Student: The target is a hemerythrin-like domain-containing protein from Desulfuromonadaceae: MSLMYWTPEIAVGVERIDNEHKAMIERVNRLVVAIEEGREEEEIRSLFIFLRDYTQNHFAAEEELMSSIRYPEMDSHIAEHREFRANLDRFEKEIGTEEMTIELRGRFDELIINWLFDHICQRDRALGKFLGA

The starting binder is a nanobody: QVQLVETGGGLVQAGGSLRLSCAASGNVSSFDGMGWFRQAPGKQRELVAAISNDGSTNYADSVKGRFTISRDNTKGSVYLQMNSLKPEDTAVYYCAAFWRYGGILFIKYWGRGTQVTVSS

How does it sit on the target?

Tutor: Every structure and binding outcome here is computed, not measured. Numbering runs sequentially along each chain.

The binder's CDR3 loop lies along the target's N-terminal stretch, where binder G103, L105 and I107 pair backbones with target T7, Y5 and L3. Binder I104 nestles among target M4, I25, F117 and C121, and binder F106 rests against target S2 and M4. Binder R100 forms a salt bridge with target E9, and binder Y101 hydrogen-bonds to target D118. In CDR2, N58 contacts target T7 and P8 and hydrogen-bonds to the E9 backbone. Framework residues F37 and W110 meet target Y5.

Student: What does N58→L/I104→M do to the binder?

Tutor: It gives a large predicted gain and becomes the baseline. M104 keeps the isoleucine's partners and adds target Y5 and I10, suggesting that a longer, flexible side chain fills this hydrophobic patch better. L58 lies against target T7 and E9, without asparagine's hydrogen bond. Binder Y101 and F106 also reach target F117, although the bond to target D118 and the backbone pairing with target T7 disappear. Neither substitution can take sole credit.

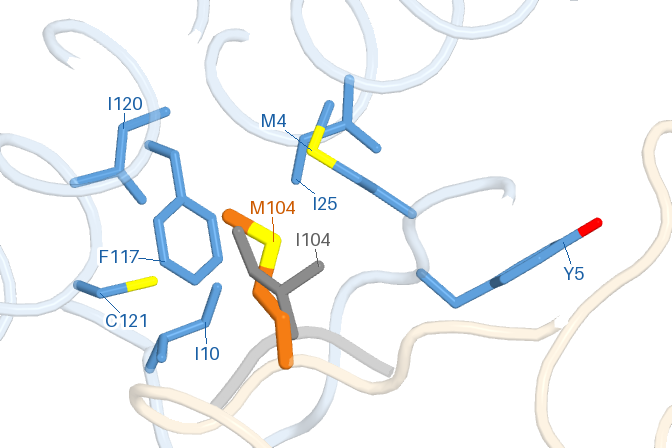
I104→M amid target M4, Y5, I10, I25, F117 and C121, with the old side chain gray, the new one orange and target residues blue. Each close-up shows one of several predicted models, with close polar atoms joined by dashes; the discussion ignores those that don't recur across predictions.

Student: How does Y59→I/W99→G/L105→Y compare?

Tutor: It is predicted to weaken binding, so the baseline stays. Y105 keeps leucine's backbone pairing with target Y5 and its contact with target T7, so the ring finds no new partner. The other substitutions remove faint contacts with target P8 and S2. Although binder Y101 gains contacts, framework Q44 and L47 let go of target E26 and T7, which may contribute to the loss.

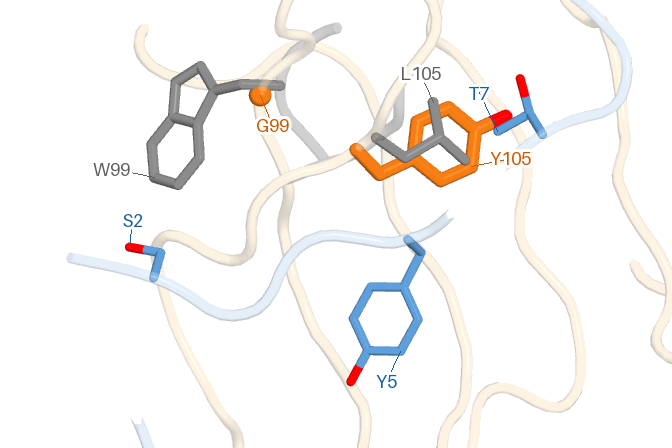
L105→Y and W99→G with target S2, Y5 and T7.

Student: And L58→V/G102→H/G103→D?

Tutor: That is a large predicted loss, with no reliable placement on the target. In the baseline, binder G103 hydrogen-bonds through its backbone to target T7, and binder G102 brushes target I10, C121 and R125. Adding side chains could distort the loop, and aspartate might repel target E9, but there are no new contacts to check either idea.

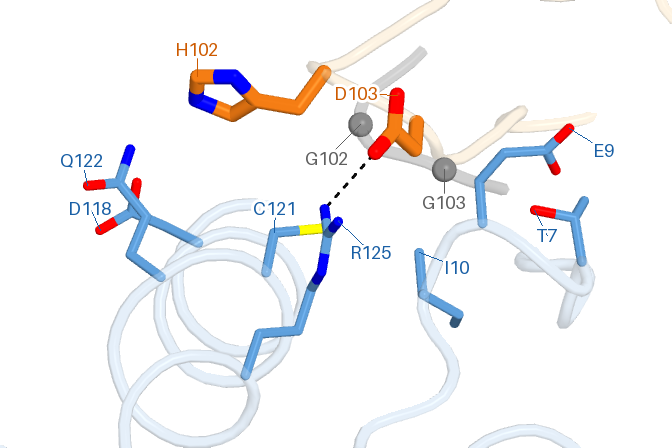
G102→H and G103→D near target T7, E9, I10, C121 and R125.

Student: What happens with V28→I/Y101→E?

Tutor: This candidate is predicted to strengthen binding, and both substitutions carry forward. Position 28 in CDR1 has no lasting contact before or after, while E101 leans on target F117 as the tyrosine does. The contacts do not explain the gain.

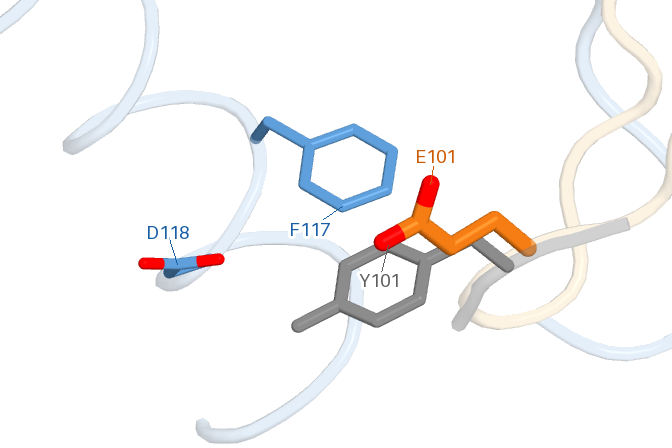
Y101→E beside target F117 and D118.

Student: What about Y59→S/K108→Y?

Tutor: The result is a predicted loss. Binder K108 only skims target M1 and S2, whereas the tyrosine settles against S2. Position 59 grazes target P8 either way. A closer contact is therefore no guarantee of a better design, and the cause of this loss is unclear.

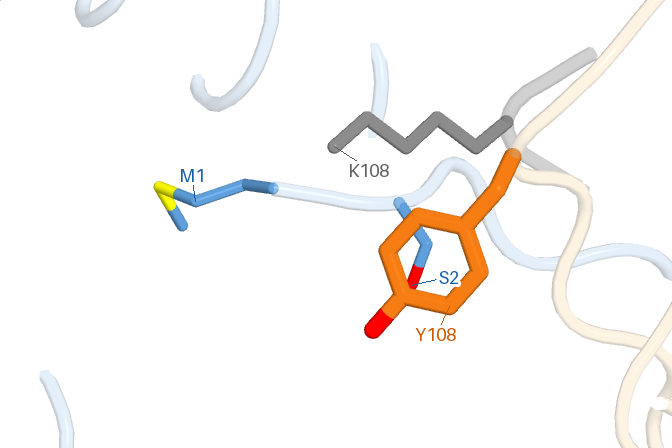
K108→Y next to target M1 and S2.

Student: How does R100→L/I107→P/K108→R fare?

Tutor: It brings a predicted gain and is the new baseline. L100 gives up the salt bridge to target E9. P107, lacking an amide hydrogen, loses the backbone pairing with target L3 but stays against target Y5, and R108 just brushes target S2. Meanwhile, framework R45 gains a backbone hydrogen bond to target Y5, and framework L47 shifts from target T7 onto that same tyrosine. Enclosing it more fully may outweigh the lost polar bonds.

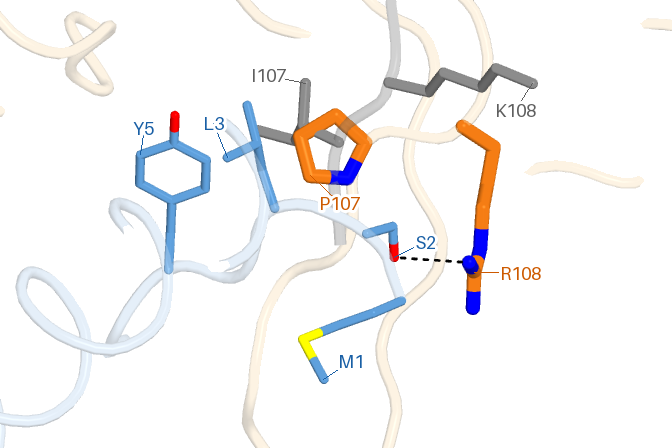
I107→P and K108→R with target M1, S2, L3 and Y5.

Student: What comes of L58→S/M104→K?

Tutor: A large predicted loss, with no dependable bound arrangement. In the baseline, binder M104 sits among target M4, Y5, I25, F117 and C121. Lysine has a similar reach but would bring a charge into these largely nonpolar surroundings, which is probably costly. Serine at 58 also offers less surface to target T7 and P8.

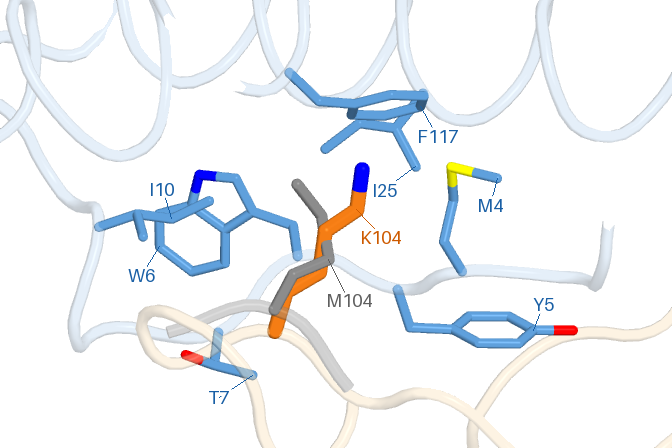
M104→K laid onto the earlier design's pose, among target M4, Y5, I10, I25 and F117.

Student: And the pair L105→A/F106→V?

Tutor: It is predicted to weaken binding. A105 retains the backbone pairing with target Y5 but loses leucine's packing against it, while V106 still touches target M4. Framework R45 and L47 also leave target Y5, though some contacts return elsewhere. The smaller side chains seem to leave that tyrosine less well covered.

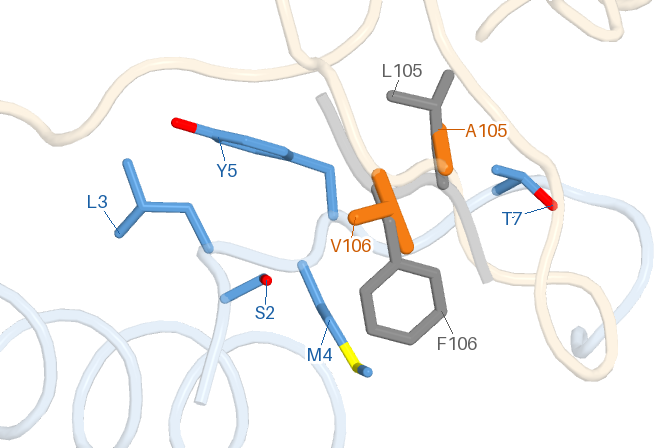
L105→A and F106→V with target S2, L3, M4, Y5 and T7.

Student: Where does M34→L/L58→F/W99→T land?

Tutor: It is a predicted gain, and all three join the baseline. Binder L58 contacts target T7 and P8, whereas phenylalanine meets target W6 and P8. An aromatic ring suits tryptophan and proline neighbors, making this a plausible explanation. Positions 34 and 99 make no persistent target contact in either form, but they could help indirectly by shaping the nanobody.

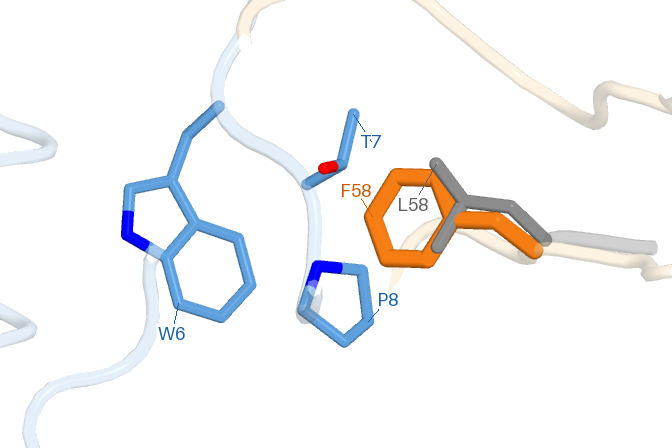
L58→F beside target W6, T7 and P8.

Student: What is the prediction for F58→W/L100→G/L105→P?

Tutor: It is predicted to weaken binding greatly, and no trustworthy complex emerges. Binder L105 pairs backbones with target Y5 and lies against target Y5 and T7. Proline removes an amide hydrogen and constrains the chain, so it could break that pairing. A bulkier ring at 58 and a more flexible backbone at 100 may add to the damage.

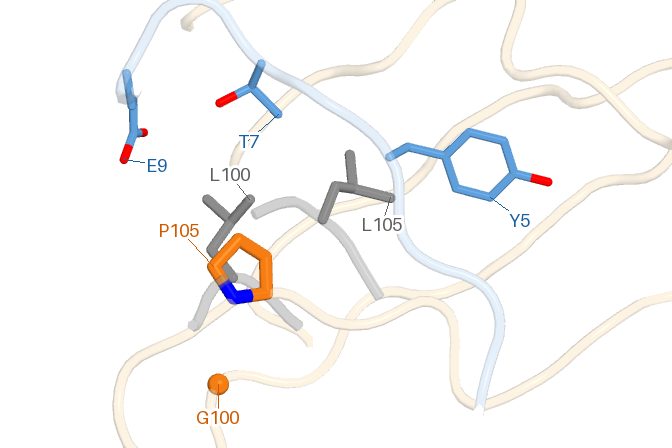
L105→P and L100→G laid onto the earlier design's pose, with target Y5, T7 and E9.

Student: How about F58→L/E101→R/M104→I?

Tutor: That gives a predicted loss. L58 no longer reaches target W6, I104 drops target Y5 and I25, and binder F106 comes away from target F117. Position 101 stays at the fringe despite its reversed charge. Thinner hydrophobic packing is a likely cause, though a charge effect cannot be excluded.

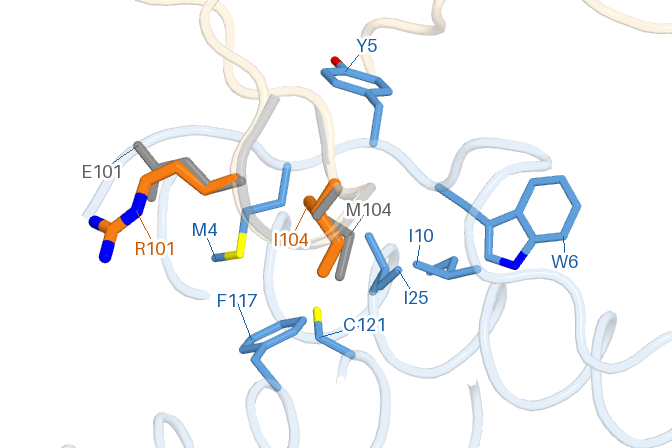
M104→I and E101→R with target M4, Y5, I10, I25, F117 and C121.

Student: And if the combination is F58→L/M104→I/P107→V?

Tutor: This too is predicted to weaken binding. V107 restores the backbone pairing with target L3 and adds a backbone hydrogen bond to target S2. However, L58 again misses target W6, and I104 loses target Y5, I10 and I25. The extra hydrogen bonds apparently do not make up for the lost packing.

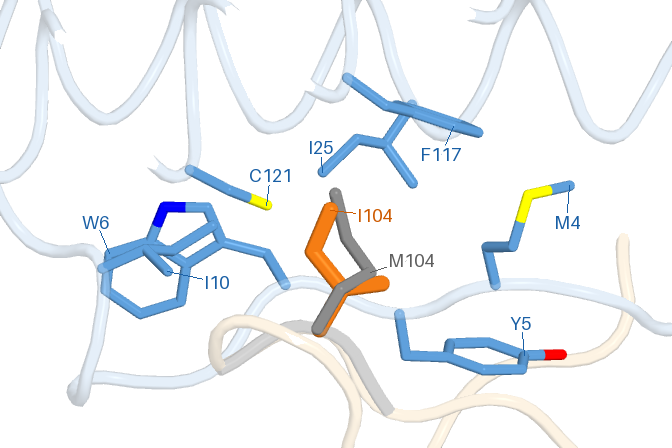
M104→I among target M4, Y5, W6, I10, I25, F117 and C121.

Student: What does L100→V/P107→K do?

Tutor: It produces a large predicted loss. K107 pairs backbones with target L3 and rests against it, but abandons proline's contact with target Y5. Framework R45 also loses its bond to that tyrosine, and binder L105 leaves target T7. Position 100 remains marginal. This suggests that holding target Y5 matters more than holding target L3.

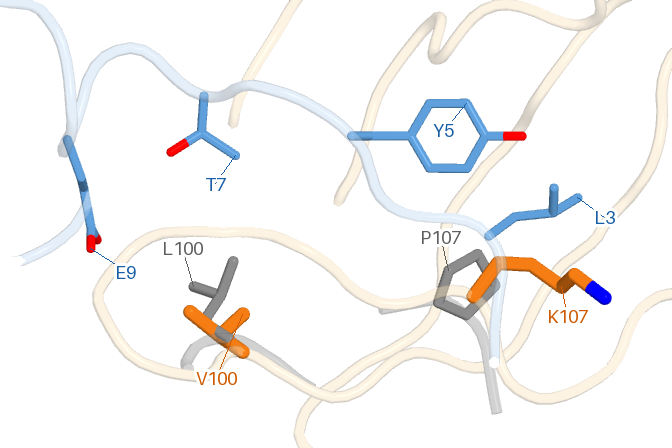
P107→K and L100→V with target L3, Y5, T7 and E9.

Student: How does F58→L/E101→R/L105→D turn out?

Tutor: It is predicted to weaken binding sharply, leaving no credible docked structure. Aspartate puts a short, charged group where binder L105 covers target Y5 and T7. The other two substitutions also occur in an earlier candidate that stays docked, so suspicion falls on D105, although it is not tested alone.

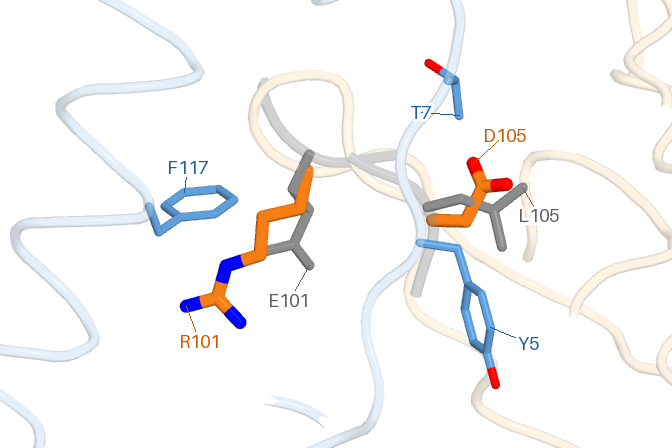
L105→D and E101→R laid onto the earlier design's pose, with target Y5, T7 and F117.

Student: What about F58→P/G103→A/M104→W?

Tutor: The predicted loss is large. W104 keeps methionine's partners, adds target W6 and I120, and hydrogen-bonds to the backbone of target F117, while A103 adds a contact with target E9. Against that, P58 retains only target P8, and binder G102 loses its backbone hydrogen bond to target R125. Extra bulk may displace the loop, but the contacts alone do not account for so large a loss.

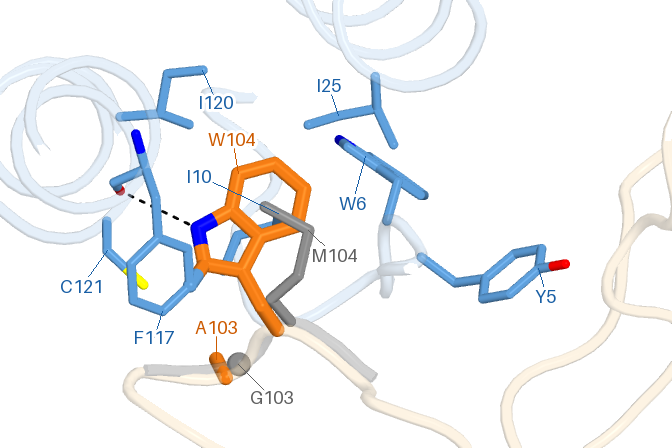
M104→W and G103→A with target Y5, W6, I10, F117, I120 and C121.

Student: And L100→I/L105→R?

Tutor: It comes out as a predicted loss. R105 preserves the backbone pairing with target Y5 and the contacts with target Y5 and T7, perhaps through its long aliphatic stem. I100 only grazes target E9. Binder F58 slips off target W6, which may matter, but the substituted positions themselves offer little explanation.

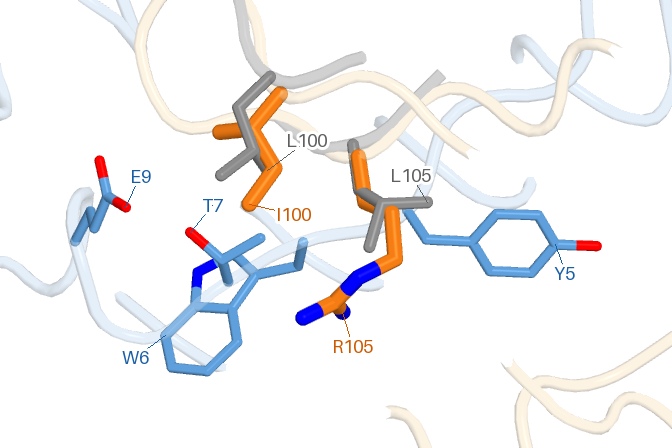
L105→R and L100→I with target Y5, W6, T7 and E9.

Student: What follows from G102→E/G103→Y/M104→V?

Tutor: This candidate is predicted to weaken binding. E102 trades glycine's backbone bond to target R125 for contacts with target F117 and C121. Y103 keeps its bond to target T7 and reaches target E9 and R125, so side chains can fit at both glycine positions. The shorter V104 loses target Y5, I25 and C121, suggesting an underfilled patch, and framework Q44 loses its bond to target E26.

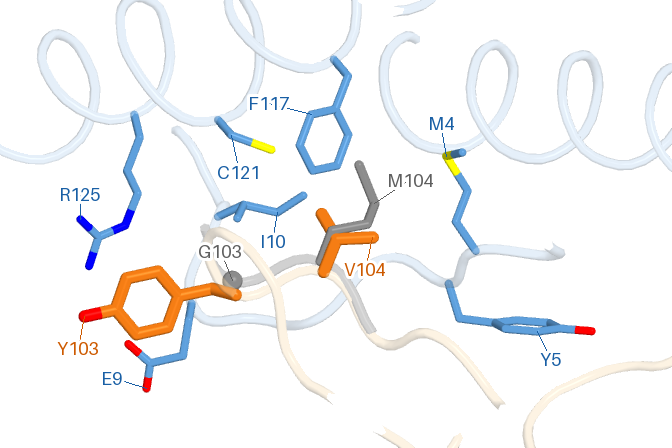
M104→V and G103→Y with target M4, Y5, E9, I10, F117, C121 and R125.

Student: Which design is best overall?

Tutor: The baseline established by M34→L/L58→F/W99→T, a large predicted gain over the start. Altogether it carries V28→I/M34→L/N58→F/W99→T/R100→L/Y101→E/I104→M/I107→P/K108→R, and its interface is modelled with confidence.

Its sequence is: QVQLVETGGGLVQAGGSLRLSCAASGNISSFDGLGWFRQAPGKQRELVAAISNDGSTFYADSVKGRFTISRDNTKGSVYLQMNSLKPEDTAVYYCAAFTLEGGMLFPRYWGRGTQVTVSS

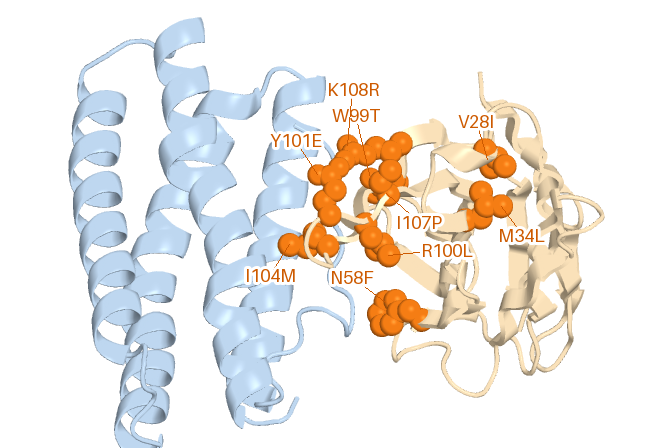
The whole final complex, with the target pale blue, the binder pale orange and side chains that differ from the start as orange spheres.

Student: So what does this target want from a binder?

Tutor: The predictions favor close hydrophobic packing around its N-terminal stretch, though the substitutions come in groups, so each preference is an inference. Binder position 104 does best with a long, flexible, uncharged methionine spanning target M4, Y5, I10, I25, F117 and C121. Position 58 suits a phenylalanine against target W6 and P8. Target Y5 is best enclosed by binder L105 and P107 together with framework F37, R45 and L47, with L105 supplying the backbone pairing. Binder F106 provides a ring against target M4 and F117, and the glycines at 102 and 103 offer backbone bonds to target R125 and T7.

The predictions disfavor lysine, tryptophan or beta-branched residues at 104, and replacing L105, especially with proline or aspartate. No candidate that replaces those glycines improves on its baseline. The salt bridge to target E9 and the backbone pairing with target L3 appear expendable, whereas the favored designs keep target Y5 covered and the neighboring hydrophobic patch filled.